# Mutating a nanobody against a helical face of ParE

The surface covered by the binder was a largely helical face of the plasmid stabilization system protein ParE from Cyclobacteriaceae, bordered by a strand and a loop near the N-terminus. It mixed charged side chains with aromatic and aliphatic ones.

Target sequence: MDERVIWTDEAEDQFFNVLDYWKNRTQSYSYPIKIKEELDQRILFILENPLIGKESEIPGVRSLNFLKYFKIIYGIYKGQLVILNFWDMRQDPEGNPFS

Starting nanobody (VHH, 126 residues): QVQLVESGGGLVQAGGSLRLSCAASGRTIGWYDMGWFRQAPGKEREIVGAITALIGNTYYADSVRGRVTISRDYAQNTVYLQMNSLKPEDTAVYYCAANISTSGRRLTSEENYDYWGQGTQVTVSS

In silico complex, binder last:
């Protein structure tokens, strides 16, 4: 069975920037590991239940929160899960493009 | 995002050992599932082994089980493939690959890897 999870370049950058931030802030890989483990569980859950996330104003785009502060923005296109964005809501971005 | 460069290939006698290196730049190797693949002349590229992001669980193909070890060095941002008890049938170009996989599915499937090195030749003489 082919893998059905694709990360956009933007989402990959967002995810790794969050991991880098927390590794540097805590001087440890422990929290980055927890973030990754919880993300993995949510992605598996989405793959099994594609409509579980909250619908957005944009057709076909959904979101799911985990660990209270993290949000995955995703869609299903041609049977593939595409991760469009990854957000840490504790990190207030200037110009907040997602609010 | 990440660039990968393999090194350490060469000519080695059967029964010998060789350590391949995969140096990464751009991102820490710890964020990726990393795979080692090989392609012998006239054959399809096949998995040798893989190591998962962060936790570092390892998987090895049956053809090399017990003879290879994958490890990481965060300070050098490098993944290693230690190969022992080499056989002529291990002769191949060896490739390092990386994937931002969050499911752990199909670490052995080359189509799941987005970033690839150029490869390094290993030749095992009898």
């Amino acid at each position: 069975m082919d893998e059905r999870v694709i990360w956009t370049d933007e989402a990959e950058d967002q995810f790794f920037n969050v991991l880098d931030y927390w590794k540097n802030r805590t001087q440890s890989y422990s929290y980055p590991i927890k973030i990754k483990e919880e993300l993995d569980q949510r992605i598996l859950f989405i793959l099994e239940n594609p409509l579980i996330g909250k619908e957005s104003e944009i057709p076909g785009v959904r979101s799911l929160n985990f660990l209270k502060y993290f949000k995955i923005i995703y869609g299903i296109y041609k049977g593939q899960l595409v991760i469009l964005n990854f957000w840490d809501m504790r990190q207030d971005p200037e110009g907040n493009p997602f609010s | 995002q990440v660039q990968l460069v393999e090194s350490g290939g060469g000519l080695v006698q059967a029964g010998g050992s060789l350590r391949l290196s995969c140096a990464a730049s751009g991102r820490t190797i710890g964020w990726y599932d990393m795979g080692w693949f090989r392609q012998a002349p006239g054959k399809e590229r096949e998995i040798v082994g893989a190591i998962t992001a962060l936790i570092g669980n390892t998987y090895y193909a049956d053809s090399v089980r017990g003879r290879v070890t994958i490890s990481r060095d965060y300070a050098q941002n490098t993944v290693y493939l230690q190969m022992n008890s080499l056989k002529p049938e291990d002769t191949a170009v060896y490739y390092c690959a990386a994937n931002i996989s969050t499911s752990g599915r199909r670490l052995t499937s080359e189509e799941n890897y987005d970033y690839w090195g150029q490869g390094t030749q290993v030749t095992v003489s009898s």

All structures and binding effects described here were computed, and none was measured. Each design was made from, and compared with, the best sequence so far, termed the template. Mutations always refer to the binder.

## 1. R27F and W31L

Relative to the starting template, R27F and W31L in CDR1 weakened the predicted association with ParE. The pair removed a positive charge and replaced a broad indole ring with a smaller aliphatic group. Neither sequence could be placed reliably on the target, so contacts could not explain the result.

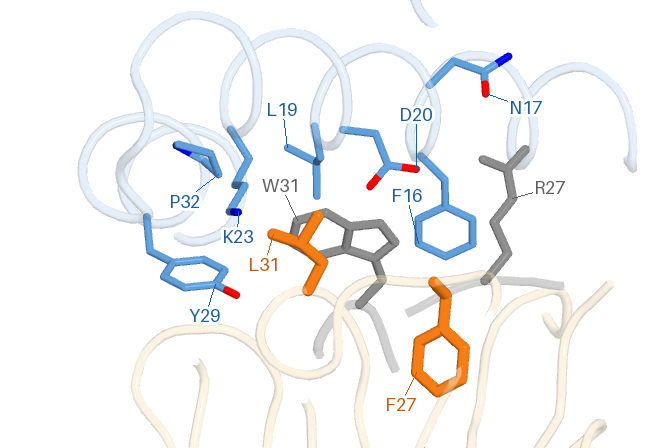
Binder mutations W31L and R27F are shown with ParE F16, D20, K23 and Y29, with old side chains in gray, new ones in orange and target residues in blue. Dashes in these pictures mark polar contacts in a single prediction; the text goes by what most predictions agree on, which may be fewer bonds.

## 2. R27K and T102Q

The binder with R27K in CDR1 and T102Q in CDR3 was predicted to underperform the template. Lysine preserved the charge and glutamine supplied a longer polar side chain, but without a dependable pose the cause remained unclear.

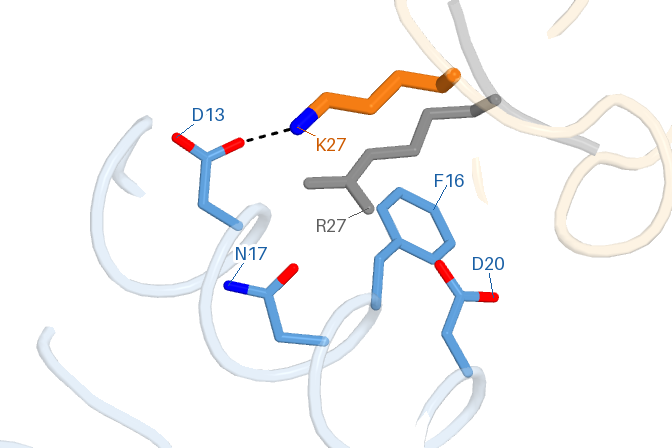
R27K is shown with ParE D13, F16, N17 and D20.

## 3. R27S and I100M

The R27S/I100M variant's modelled binding fell short of the template's. Serine left CDR1 position 27 short and neutral, while methionine replaced a branched CDR3 side chain with a flexible one. The binding geometry was again unresolved, and the starting sequence was retained.

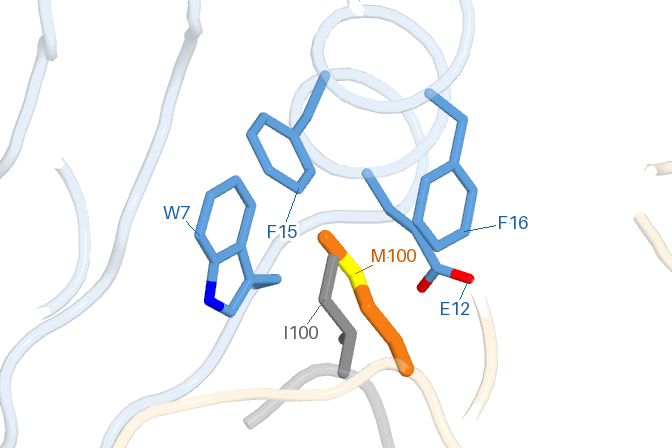
I100M is shown with ParE W7, E12, F15 and F16.

## 4. I100V and R105Y

According to the model, I100V and R105Y in CDR3 likely enhanced binding, and both were carried forward. A well-defined pose emerged, in which binder V100 rested against ParE W7, E12 and F16, while binder Y105 made no persistent target contact. Valine, a carbon smaller than isoleucine, may have fitted this partly aromatic patch better, although an indirect effect of R105Y was also possible.

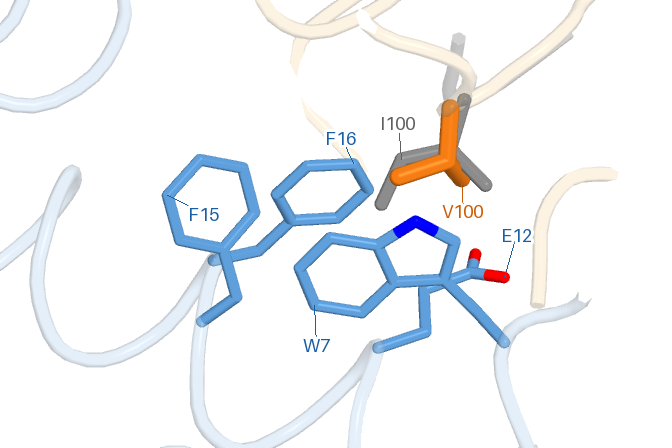
I100V is shown with ParE W7, E12, F15 and F16.

## 5. L54I and T102L

Relative to the template, L54I and T102L left the predicted association about the same, and neither was kept. In CDR2, L54 had lain against ParE P32, I33 and K36, and isoleucine lost the contact with P32. In CDR3, L102 preserved threonine's contacts with ParE D40 and I43 and also reached L44. These changes may have offset each other, or each may have mattered little.

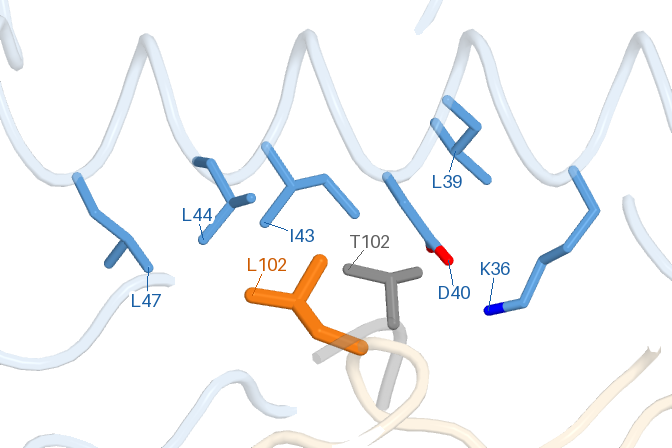
T102L is shown with ParE D40, I43 and L44.

## 6. Y32F and V100S

The binder with Y32F and V100S was predicted to underperform the template by a wide margin, and its placement became uncertain. Binder Y32 had contacted ParE F16 and hydrogen-bonded to E12, and phenylalanine lacked the hydroxyl for such a bond. Serine meanwhile offered little nonpolar surface where V100 had met ParE W7 and F16. Either loss could have been responsible.

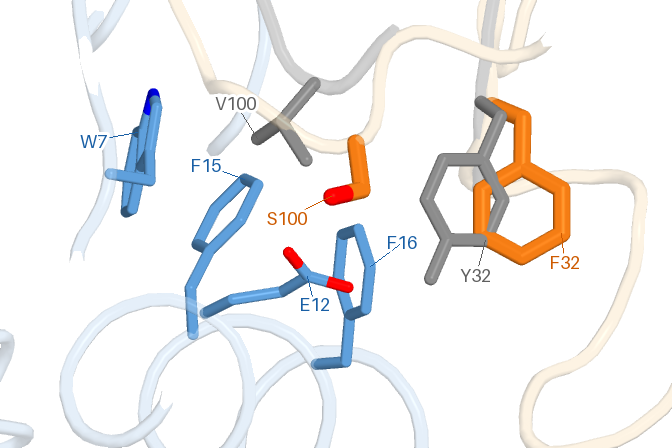
V100S and Y32F, superimposed on the template's pose, are shown with ParE W7, E12, F15 and F16.

## 7. R27V and T28V

The R27V/T28V variant's computed binding was weaker than the template's, and no reliable pose was found. Binder R27 had formed salt bridges with ParE D13 and D20, hydrogen-bonded to N17 and lain against F16, whereas binder T28 only grazed D20. A short, neutral valine could not reproduce the arginine's polar network, making R27V the likelier cause.

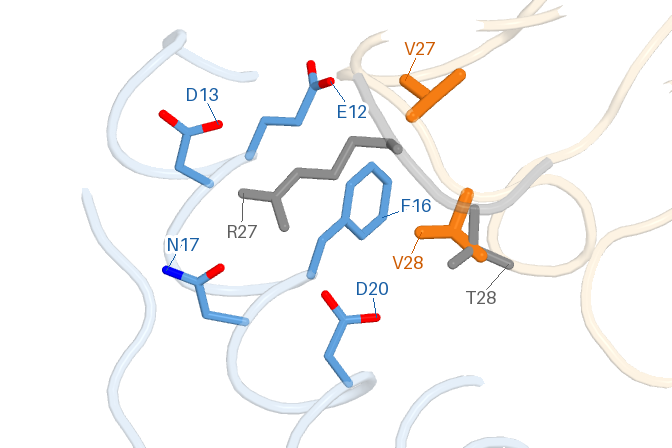
R27V and T28V, superimposed on the template's pose, are shown with ParE D13, F16, N17 and D20.

## 8. T28N and T102S

The model indicated that T28N and T102S likely enhanced binding greatly, and this design became the template. Binder N28 exchanged threonine's marginal contact with ParE D20 for a hydrogen bond to Y29. Binder S102 contacted ParE V5 instead of D40 and I43, and the neighbouring binder residue S101 gained a hydrogen bond to ParE K36. The longer amide and a resettled CDR3 may both have contributed, but their effects were not separated.

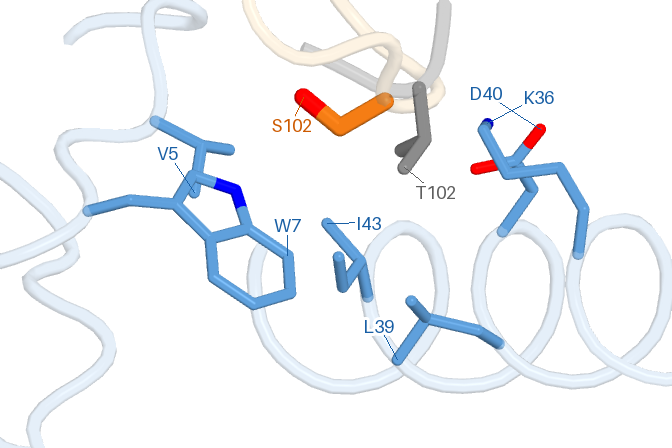
T102S is shown with ParE V5, W7, K36, D40 and I43.

## 9. R27I and G104L

Relative to the template, R27I and G104L severely weakened the predicted association, leaving no trustworthy pose. Isoleucine could not replace the arginine's salt bridges to ParE D13 and D20. Binder G104 had only brushed ParE E3 and R4, but leucine may also have restricted a loop conformation that glycine allowed.

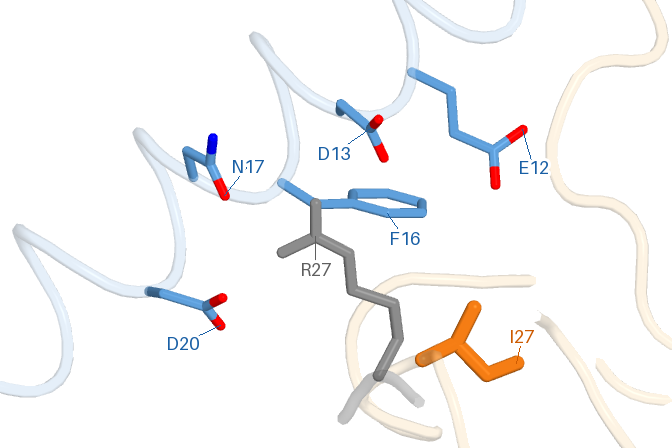
R27I, superimposed on the template's pose, is shown with ParE D13, F16, N17 and D20.

## 10. R27L and Y105R

The binder with R27L and Y105R was predicted to fall far below the template and could not be positioned reliably. Leucine removed the charge facing ParE D13 and D20, a plausible source of the loss. Binder Y105 had scarcely touched ParE E3, although its reversion to arginine undid part of design 4 and may have carried its own cost.

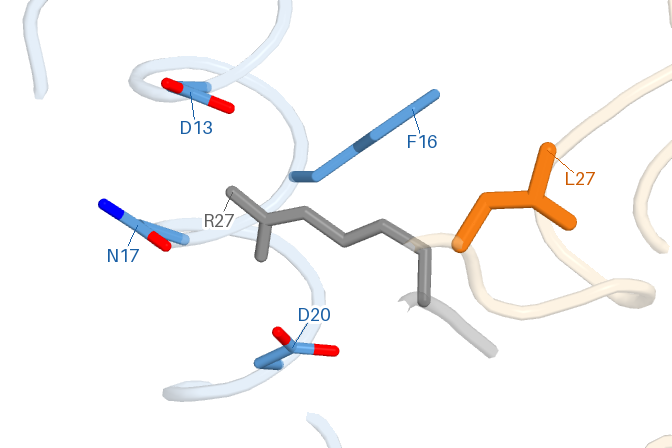
R27L, superimposed on the template's pose, is shown with ParE D13, F16, N17 and D20.

## 11. R27H and S103T

The R27H/S103T variant underperformed the template in modelled binding. Binder H27 still contacted ParE F16 and made a hydrogen bond to D13, but the salt bridges and the bond to N17 disappeared. Binder T103 added ParE D40 to serine's contact with L44, and binder Q1 gained a backbone hydrogen bond to ParE E12. These additions apparently did not compensate for a shorter, largely neutral side chain at position 27.

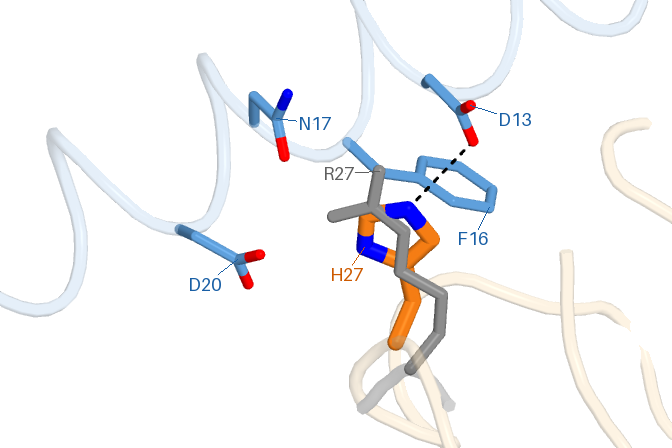
R27H is shown with ParE D13, F16, N17 and D20.

## 12. R27F and G104N

According to the model, R27F and G104N likely diminished binding sharply, and the pose became indeterminate. Phenylalanine might have suited ParE F16, but it could not pair with D13, N17 or D20 as arginine had. Replacing the flexible binder G104, near ParE E3 and R4, may have compounded the loss.

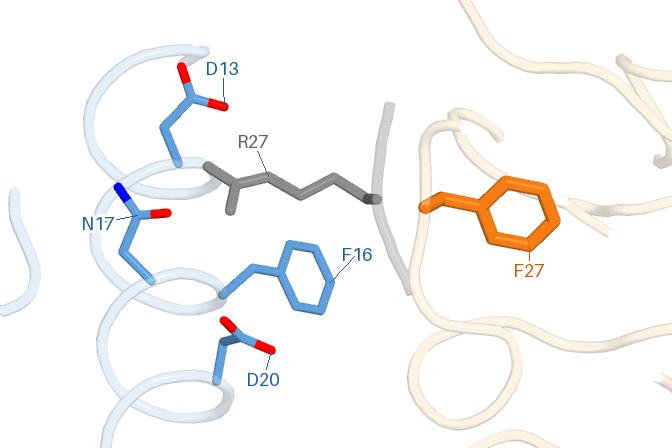
R27F is shown with ParE D13, F16, N17 and D20.

## 13. S101G and S103P

Relative to the template, S101G and S103P strengthened the predicted association, and both were adopted. Binder G101 maintained a hydrogen bond to ParE K36 through its backbone, so the serine hydroxyl appeared dispensable. Binder P103 lay across ParE D40, I43 and L44, where serine had reached only L44. Binder S102 also gained a hydrogen bond to ParE W7, while binder I55 lost contact with ParE E37. A flexible glycine close to a rigid, nonpolar proline may have shaped CDR3 to the helical surface.

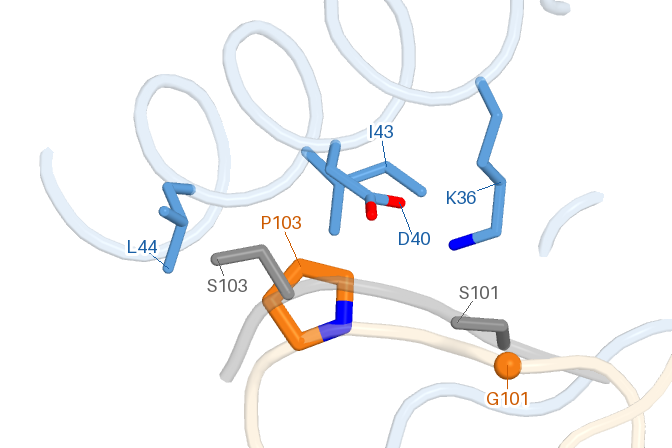
S103P and S101G are shown with ParE K36, D40, I43 and L44.

## 14. R27K and S102F

The binder with R27K and S102F was predicted to underperform the template severely. Binder K27 kept the salt bridge to ParE D13 but lost F16, N17 and D20, suggesting that charge alone could not replace arginine's broad guanidinium group. Binder F102 retained ParE V5 and added I43, L44 and L47, but gave up the hydrogen bond to W7. Neither this wider nonpolar contact nor a regained hydrogen bond from binder Y32 to ParE E12 rescued the design.

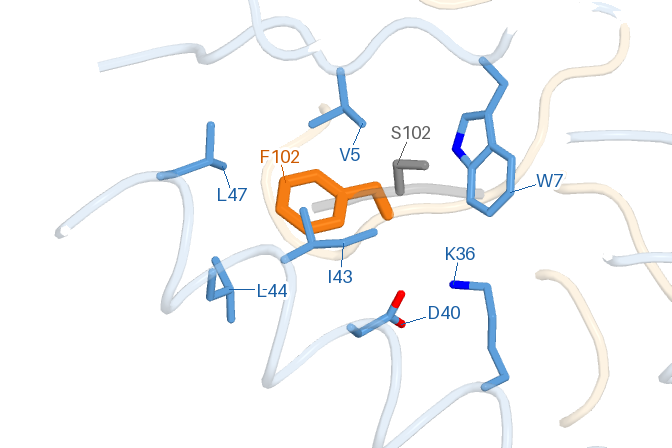
S102F is shown with ParE V5, W7, I43, L44 and L47.

## 15. W31R and Y105K

The W31R/Y105K variant's computed binding was far poorer than the template's, with no settled pose. Binder W31 had spread over ParE F16, L19, D20, K23, Y29 and P32 and hydrogen-bonded to D20, whereas binder Y105 only skimmed ParE E3. Loss of the indole's broad, flat surface was therefore the more plausible cause, although a charge at position 105 might also have been unfavorable.

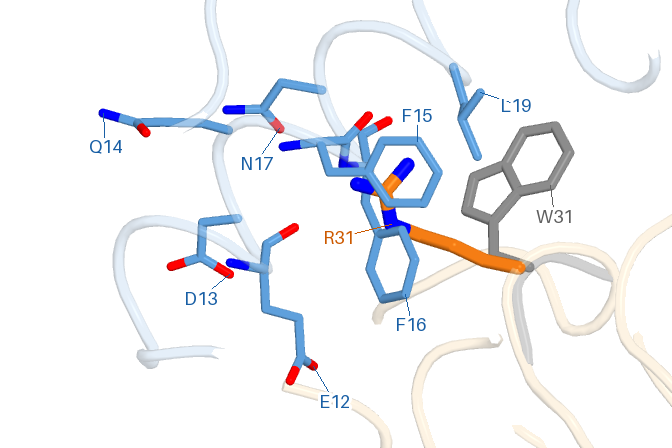
W31R, superimposed on the template's pose, is shown with ParE D13, F16, N17 and L19.

## 16. R27Y and Y32N

The model indicated that R27Y and Y32N likely diminished binding greatly, and it gave no dependable placement. Both original side chains had rested on ParE F16. Tyrosine at position 27 lacked the charge for ParE D13 and D20, and asparagine at position 32 lacked an aromatic ring, so electrostatics and packing probably suffered together.

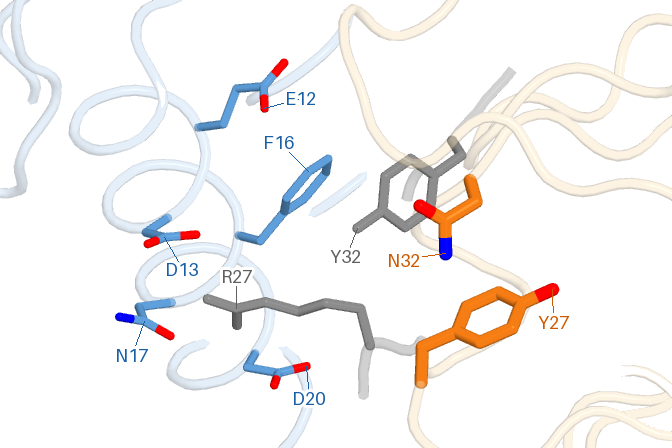
R27Y and Y32N are shown with ParE E12, D13, F16, N17 and D20.

## 17. Y32W and L54I

Relative to the template, Y32W and L54I greatly weakened the predicted association and left the pose unresolved. Binder Y32 had contacted ParE F16, and binder L54 had covered ParE P32, I33 and K36. Because L54I was tolerated in design 5, suspicion fell on the bulkier tryptophan, although that earlier comparison involved a different template and partner mutation.

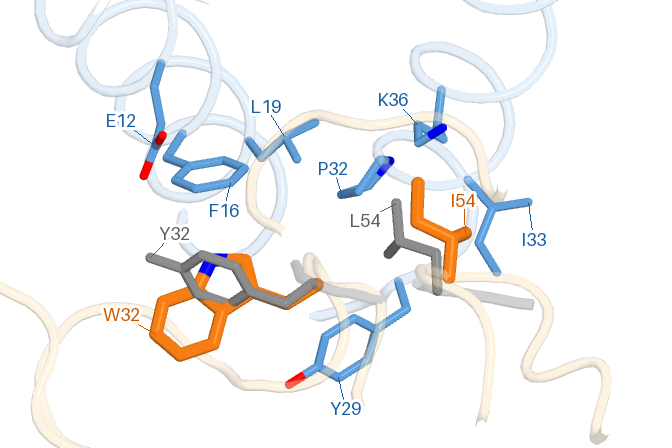
L54I and Y32W, superimposed on the template's pose, are shown with ParE F16, P32, I33 and K36.

## The resulting binder and the preferences of ParE

Design 13 was the best overall, carrying T28N, I100V, S101G, T102S, S103P and R105Y. Its predicted binding was far better than that of the starting nanobody, and its interface was modelled with confidence.

Final sequence: QVQLVESGGGLVQAGGSLRLSCAASGRNIGWYDMGWFRQAPGKEREIVGAITALIGNTYYADSVRGRVTISRDYAQNTVYLQMNSLKPEDTAVYYCAANVGSPGYRLTSEENYDYWGQGTQVTVSS

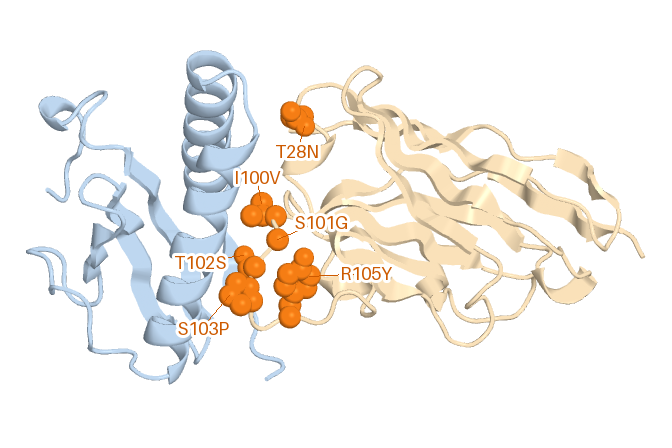
The final complex is shown with ParE in pale blue, the binder in pale orange and the side chains that differ from the start as orange spheres.

Because mutations always came in pairs, the preferences of individual positions remained inferences. In CDR1, the predictions favored arginine at position 27, spanning ParE D13, F16, N17 and D20, and every design that replaced it fared worse. They also favored tryptophan at 31 and tyrosine at 32 around ParE F16, with a hydrogen-bonding asparagine at 28 facing ParE Y29. Aliphatic L54 and I55 in CDR2 covered the region around ParE I33. Binder Y74 in the framework and Y115 in CDR3 met ParE Y29 and E12 respectively but, like I55, were never varied.

In CDR3, the predictions favored compact residues: valine at 100 against ParE W7 and F16, glycine at 101 with its backbone bonded to K36, serine at 102 beside V5 and W7, and proline at 103 on D40, I43 and L44. They disfavored designs that lost R27, even to lysine, changed the aromatics at 31 or 32, put serine at 100, replaced G104 or restored a positive charge at 105. Designs with larger hydrophobic residues at 102 reached more of the target there but showed no predicted gain in binding.